# Substitutions in a nanobody designed against Novel plant SNARE 13

The target is Novel plant SNARE 13 isoform X4, from Pentapetalae.

Target sequence: MATSLQMSPQVEQILGEIRDNFRFLANGFQRLDKIKDSNRQSKQLEELKDKMVECKRLIKEFDREIKDEEGKNPPEVNKQLNDEKQSMIECAGSKARQGAAR

Starting nanobody, numbered sequentially along the chain: DVQLVESGGGLVQPGGSLRLSCAYSGSISSLDAMDWYRQAPGKERELVAGIRRRVRTGADSTNYADSVKGRFTISRDSAKNTVYLQMNSLKPEDTAVYYCNADFFSSDGEYEYWGQGTQVTVSS

Predicted complex (target, then binder):
Amino acid sequence: MATSLQMSPQVEQILGEIRDNFRFLANGFQRLDKIKDSNRQSKQLEELKDKMVECKRLIKEFDREIKDEEGKNPPEVNKQLNDEKQSMIECAGSKARQGAAR
Amino acid sequence: DVQLVESGGGLVQPGGSLRLSCAYSGSISSLDAMDWYRQAPGKERELVAGIRRRVRTGADSTNYADSVKGRFTISRDSAKNTVYLQMNSLKPEDTAVYYCNADFFSSDGEYEYWGQGTQVTVSS
Repeated sequence: MATSLQMSPQVEQILGEIRDNFRFLANGFQRLDKIKDSNRQSKQLEELKDKMVECKRLIKEFDREIKDEEGKNPPEVNKQLNDEKQSMIECAGSKARQGAAR
Repeated sequence: DVQLVESGGGLVQPGGSLRLSCAYSGSISSLDAMDWYRQAPGKERELVAGIRRRVRTGADSTNYADSVKGRFTISRDSAKNTVYLQMNSLKPEDTAVYYCNADFFSSDGEYEYWGQGTQVTVSS
């Protein structure tokens, strides 16, 4: 009954993993600007690109899980989850552009 | 240069079983997610079942359309680069072209691949 008013444990866990990834990326780009050695800077940038790929995969996992649960949720919960998905897609795009600008 | 090849379709009586295979090959060593879709004449293509590798754990997670839950089972054999759809208790409404679909993610883009489809016909 009341469990459909919030995220399922599985959706909540995937969202947490995505948010952890975004924090890792934000911190990593800040540190990247402080690295003077070009070889170390390039290695750090590759790690951030790998993490971005992981983040894109996680957003796809989120999308598939919310679609799987769609019939179990009220329409307003489904709208919130889709809005969150779109927000994460836009945030990932911003991080990708930040990496490319380097 | 990734190829998805479906096989295992055919004609079967109601109540029967079929096992579809989707073999992938090319420049990728693994795919993150693979799905089976189906499309009956005059209808939109619909998701039937999916299998994906969880990023954090590496374990597979599966999902199914309500109409096939309990009758169909998706599985993966990574050593053979193949995903299977075991279809049991087949019904006439399962008649469709079945397609496999796969996603691959890289730092330079996201790539989606489709097979050519395999016909499944359930008829007496």

All structures and outcomes here come from computational predictions of the binding interface, not from measurements.

## Step 1: R53Y

The binder's R53, in CDR2, only grazes the target's R57 and E61. Tyrosine here is predicted to be damaging. The variant has no reliable binding position, and such faint original contacts do not explain why.

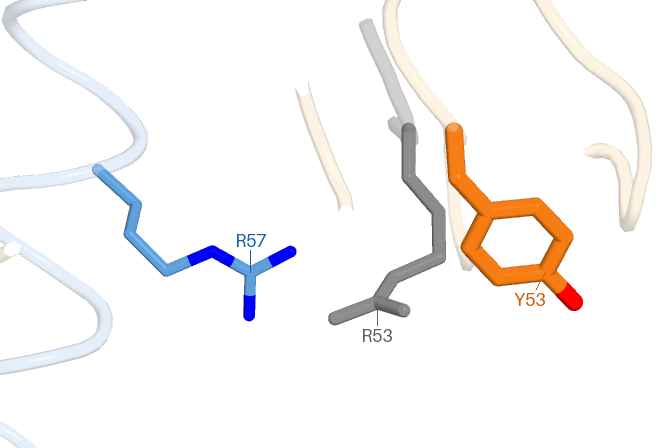
R53Y is laid onto the earlier pose near the target's R57, with the old side chain gray, the new one orange and target residues blue. These views use one predicted model apiece and draw its polar contacts as dashes; some don't hold up in repeat predictions, and the text doesn't count them.

## Step 2: D32G+D35W

In CDR1, D32 rests against the target's R57 and forms a salt bridge with it, while D35 bridges to the target's R64. Together the substitutions are predicted to be damaging, leaving the complex uncertain. Two charge pairs are removed at once, so neither can be singled out.

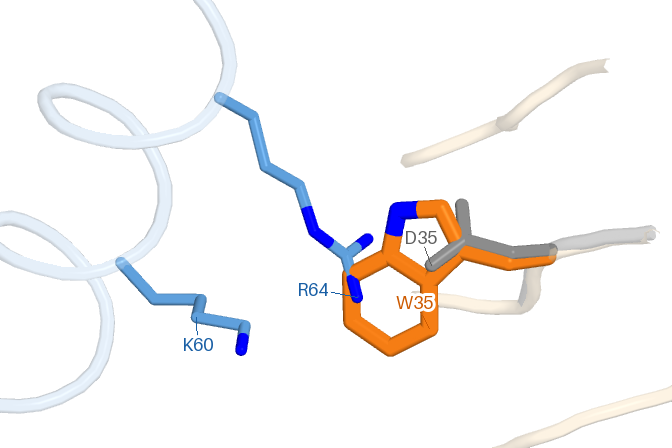
D35W is laid onto the earlier pose beside the target's K60 and R64.

## Step 3: S107V

S107, in CDR3, lies against the target's K49. The prediction for valine is damaging, with no dependable placement of the binder. A branched, nonpolar side chain may be a poor partner for this charged patch.

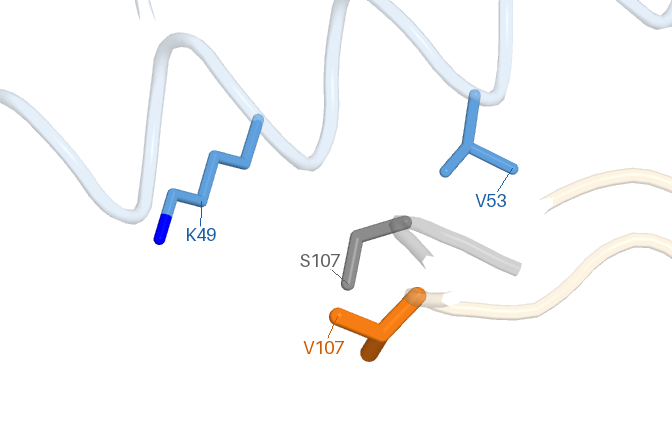
S107V is overlaid on the earlier pose with the target's K49 and V53.

## Step 4: R54Y

R54, in CDR2, touches the target's E61 and forms a salt bridge with it. Tyrosine is predicted to be damaging, and the binder's placement becomes doubtful. Losing the positive charge may contribute, as may fitting a rigid ring into the loop.

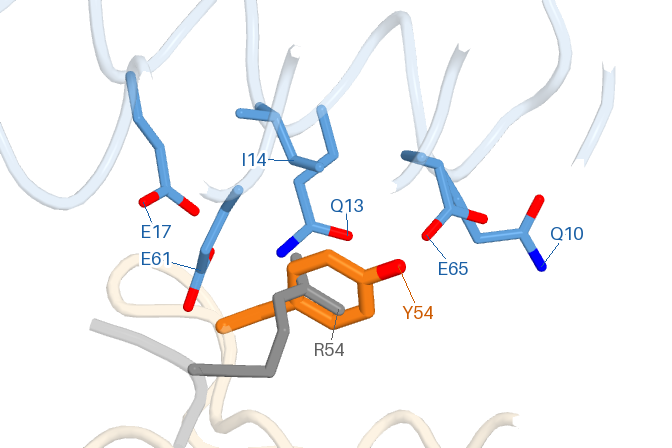
R54Y is shown with the target's Q10, Q13, I14, E17, E61 and E65.

## Step 5: D32Y

This substitution changes only the aspartate paired with the target's R57. It is predicted to be damaging and yields no trustworthy complex. Tyrosine can stack against arginine, but apparently that does not replace the charge pair here.

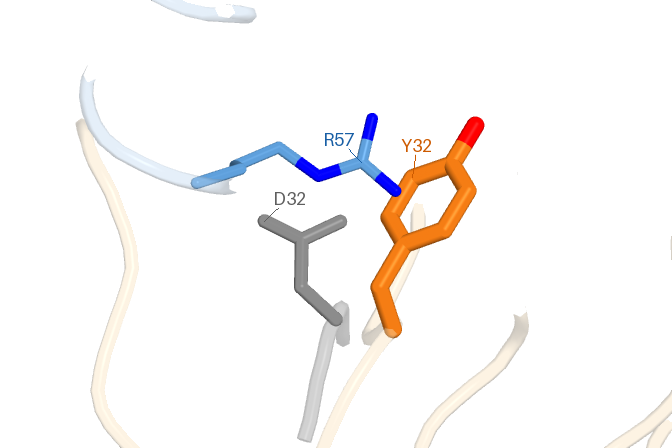
D32Y is laid onto the earlier pose next to the target's R57.

## Step 6: R56S

R56, in CDR2, contacts the target's E17 and makes a salt bridge to it. With serine, the predicted effect is damaging and the binding position is unresolved. Serine probably lacks both the reach and the charge to hold this glutamate.

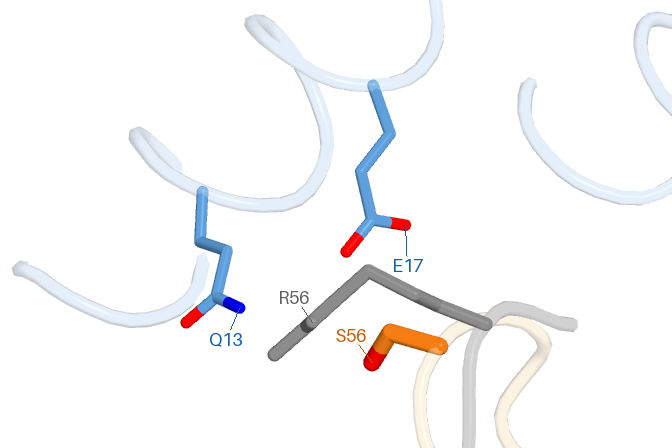
R56S is overlaid on the earlier pose near the target's Q13 and E17.

## Step 7: D103R+S106Q

In CDR3, D103 forms a salt bridge with the target's K60, and S106 brushes the target's V53 and K56. The pair is predicted to be damaging, with no convincing docked arrangement. Arginine facing lysine could cause repulsion, although the glutamine may also contribute.

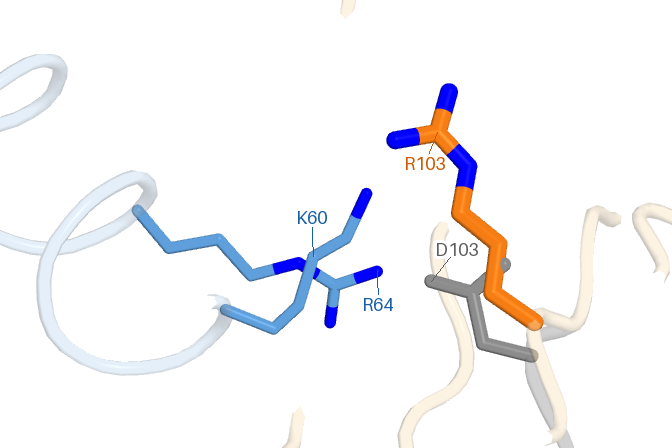
D103R is laid onto the earlier pose beside the target's K60 and R64.

## Step 8: S106G

Here S106 alone changes, giving up the side chain that skims the target's V53 and K56. Glycine is predicted to be damaging, and the binder finds no clear position. The contacts explain little, though glycine might make CDR3 too flexible.

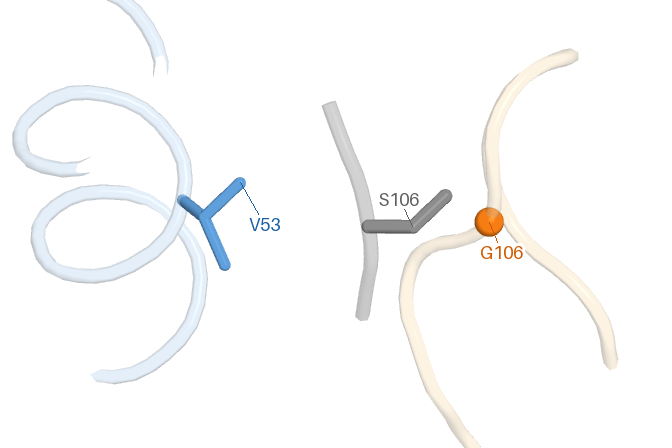
S106G is overlaid on the earlier pose near the target's V53.

## Step 9: V55Y

V55, in CDR2, nestles against the target's E54, R57 and L58, with a backbone hydrogen bond to the target's E61. Tyrosine is predicted to be damaging. No reliable complex emerges, perhaps because the ring crowds a space suited to valine.

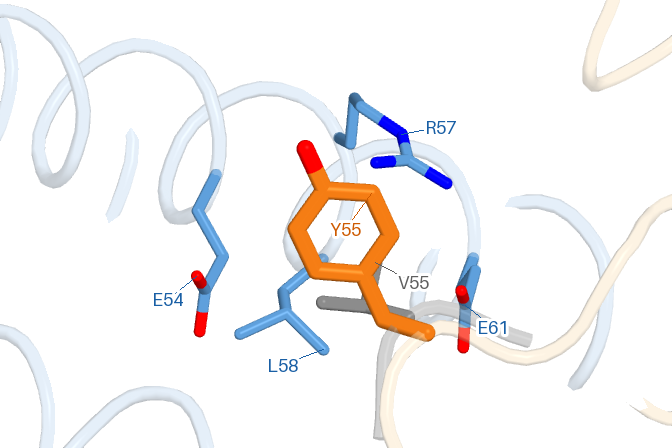
V55Y is laid onto the earlier pose among the target's E54, R57, L58 and E61.

## Step 10: R53T

Threonine replaces the binder arginine that lightly touches the target's R57 and E61. This is predicted to be damaging, again leaving the placement uncertain. Since both a large and a small replacement fare poorly, R53 may support the loop's shape or charge balance.

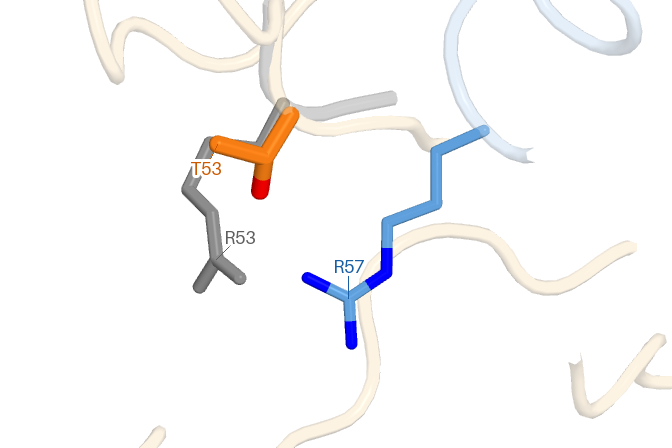
R53T is shown near the target's R57.

## Step 11: D32S

Serine keeps a small polar group where D32 pairs with the target's R57. The change is predicted to be damaging, with no credible binding position. Every replacement tried here removes the negative charge, suggesting that the starting design relies on it.

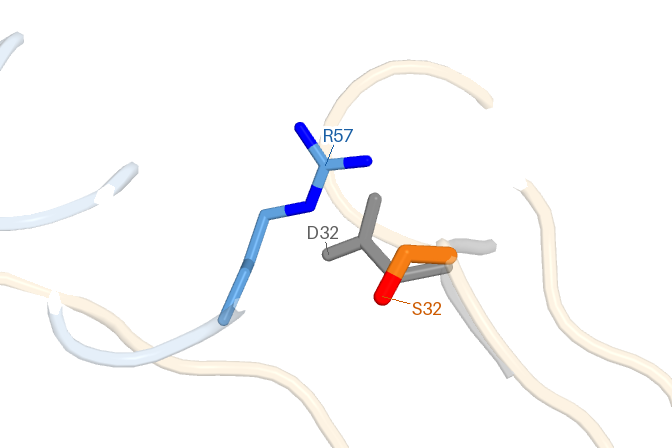
D32S is overlaid on the earlier pose beside the target's R57.

## Step 12: A33W

A33, in CDR1, has no consistent contact with the target. Tryptophan is predicted to be advantageous, and this variant replaces the starting sequence as the best design so far.

W33 lies against the target's K60, E61 and R64. Although charged at their tips, these residues have hydrocarbon stems that a broad ring can cover. The gain probably comes from adding this contact without giving up a charged side chain.

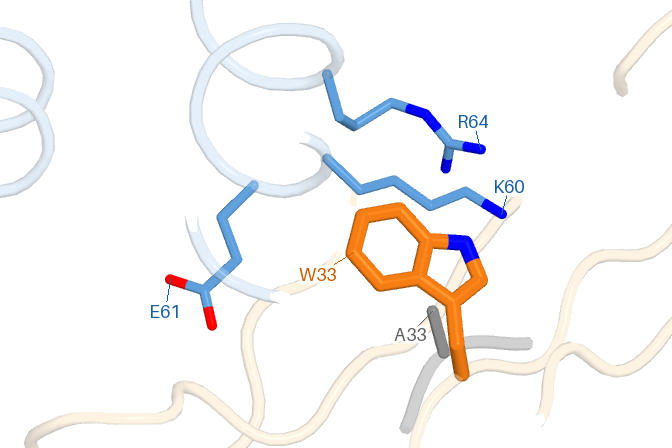
A33W is shown with the target's K60, E61 and R64.

## Step 13: S107R

With W33 in place, arginine replaces the serine that contacts the target's K49. The prediction is advantageous, so R107 is carried forward too.

R107 keeps the K49 contact, adds one with the target's E46, and forms salt bridges with the target's E46 and D50. Those acids sit about one helical turn apart, on the same face. A long, positive side chain can reach both, which likely explains why arginine suits a position where valine did not.

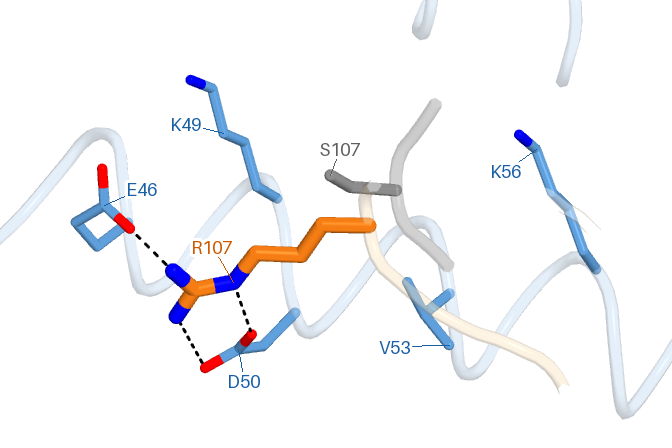
S107R is shown with the target's E46, K49, D50, V53 and K56.

## Step 14: R52W+F105L

In the best design so far, R52 of CDR2 forms a salt bridge with the target's E65, and F105 of CDR3 rests on the target's K56, R57 and K60. The combination is predicted to be advantageous, and both substitutions are kept.

W52 trades the salt bridge for contact with the target's E61 and R64, while L105 settles against the target's V53 and K56. Elsewhere, the binder's K69 gains a salt bridge to the target's D68, and the binder's D32 stops packing against the target's R57. A closer nonpolar fit may be responsible, but neither substitution is tested alone.

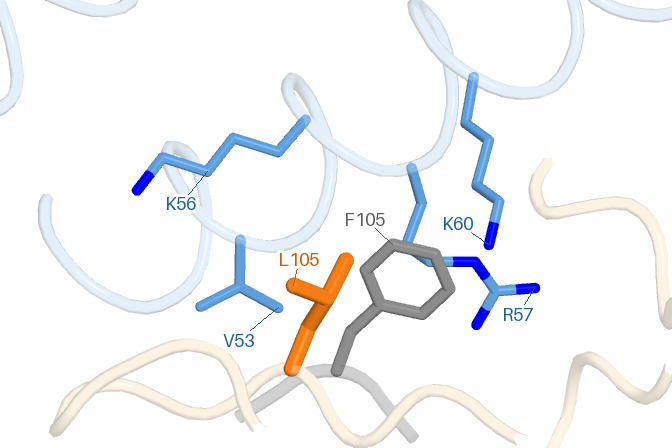
F105L is shown with the target's V53, K56, R57 and K60.

## Step 15: W52Y

The binder's W52 covers the target's E61 and R64. Tyrosine is predicted to be advantageous and becomes part of the best design so far.

Y52 contacts the target's E61 and E65 and hydrogen-bonds to E65. The framework residue N63 exchanges its hydrogen bond to the target's R64 for bonds to the target's E65 and D68, and the binder's D32 gains a backbone hydrogen bond to the target's R57. The binder's L47 loses contact with R64, and its K69 loses the bridge to D68. Tyrosine plausibly combines the ring contact of tryptophan with a polar link to E65, which arginine had offered.

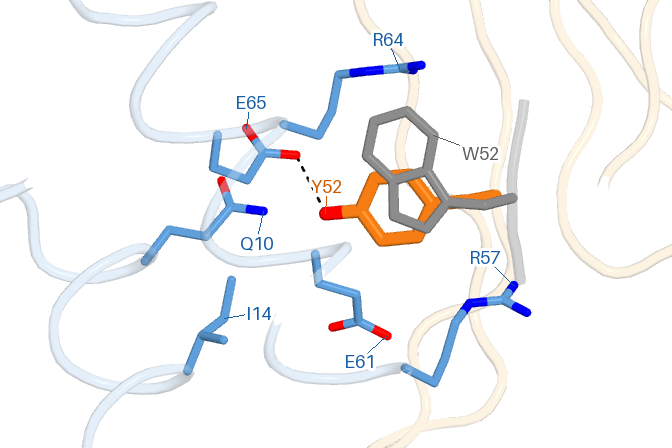
W52Y is shown with the target's Q10, I14, R57, E61, R64 and E65.

## Step 16: R54Y

The substitution from step 4 returns in a design where R54 makes only marginal contact with the target's E61. It is predicted to be severely damaging, and R54 stays.

Y54 touches and hydrogen-bonds to the target's Q10. The binder's Y52 and N63 gain contacts with the target's R64, and its S61 bonds to the target's E65, but N63 loses its hydrogen bonds to E65 and D68. That rearrangement may outweigh the new contacts. Tyrosine fares poorly whether or not R54 has a salt bridge, so that bridge is unlikely to be the whole explanation.

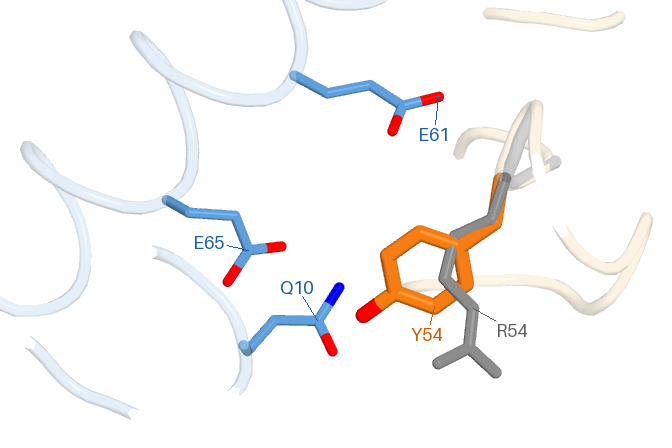
R54Y is shown with the target's Q10, E61 and E65.

## The resulting design

The best design overall comes from step 15 and carries A33W+R52Y+F105L+S107R. It is predicted to be far better than the start, with a confidently modelled interface.

Final sequence: DVQLVESGGGLVQPGGSLRLSCAYSGSISSLDWMDWYRQAPGKERELVAGIYRRVRTGADSTNYADSVKGRFTISRDSAKNTVYLQMNSLKPEDTAVYYCNADFLSRDGEYEYWGQGTQVTVSS

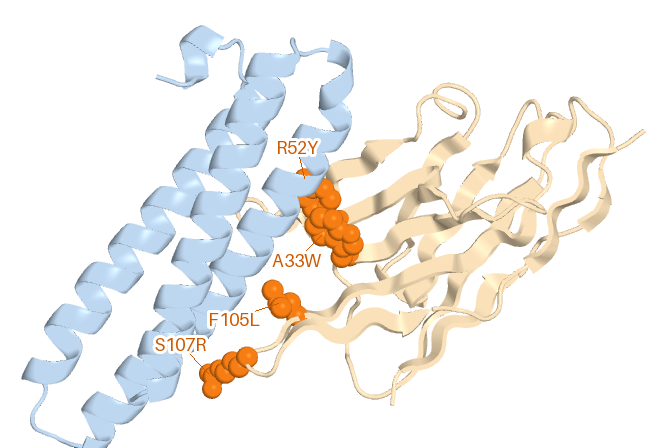
The whole final complex shows the target in pale blue, the binder in pale orange and the side chains that differ from the start as orange spheres.

## What this target wants from a binder

The predictions favor a binder that follows the charged helical face from the target's E46 to D68 and covers its side-chain stems. At the center, they favor tryptophan at binder position 33, against the target's R57, K60, E61 and R64, and tyrosine at 52, bonded to the target's E65. The binder's N63 extends that polar network to the target's D68. Compact V55 suits the patch around the target's L58. L105 fits beside the target's V53, though its individual benefit is unknown.

Complementary charges surround this center: the binder's R107 meets the target's E46 and D50, its R56 meets E17, and its D35 meets R64. The binder's D32 and D103 also appear worth keeping, although neither retains its salt bridge in the final model and D103 was changed only in a pair.

The predictions disfavor tyrosine at binder positions 53, 54 and 55, neutral residues at 32, serine at 56 and valine at 107. They also caution against treating lightly contacting residues such as the binder's R53 and S106 as free to change.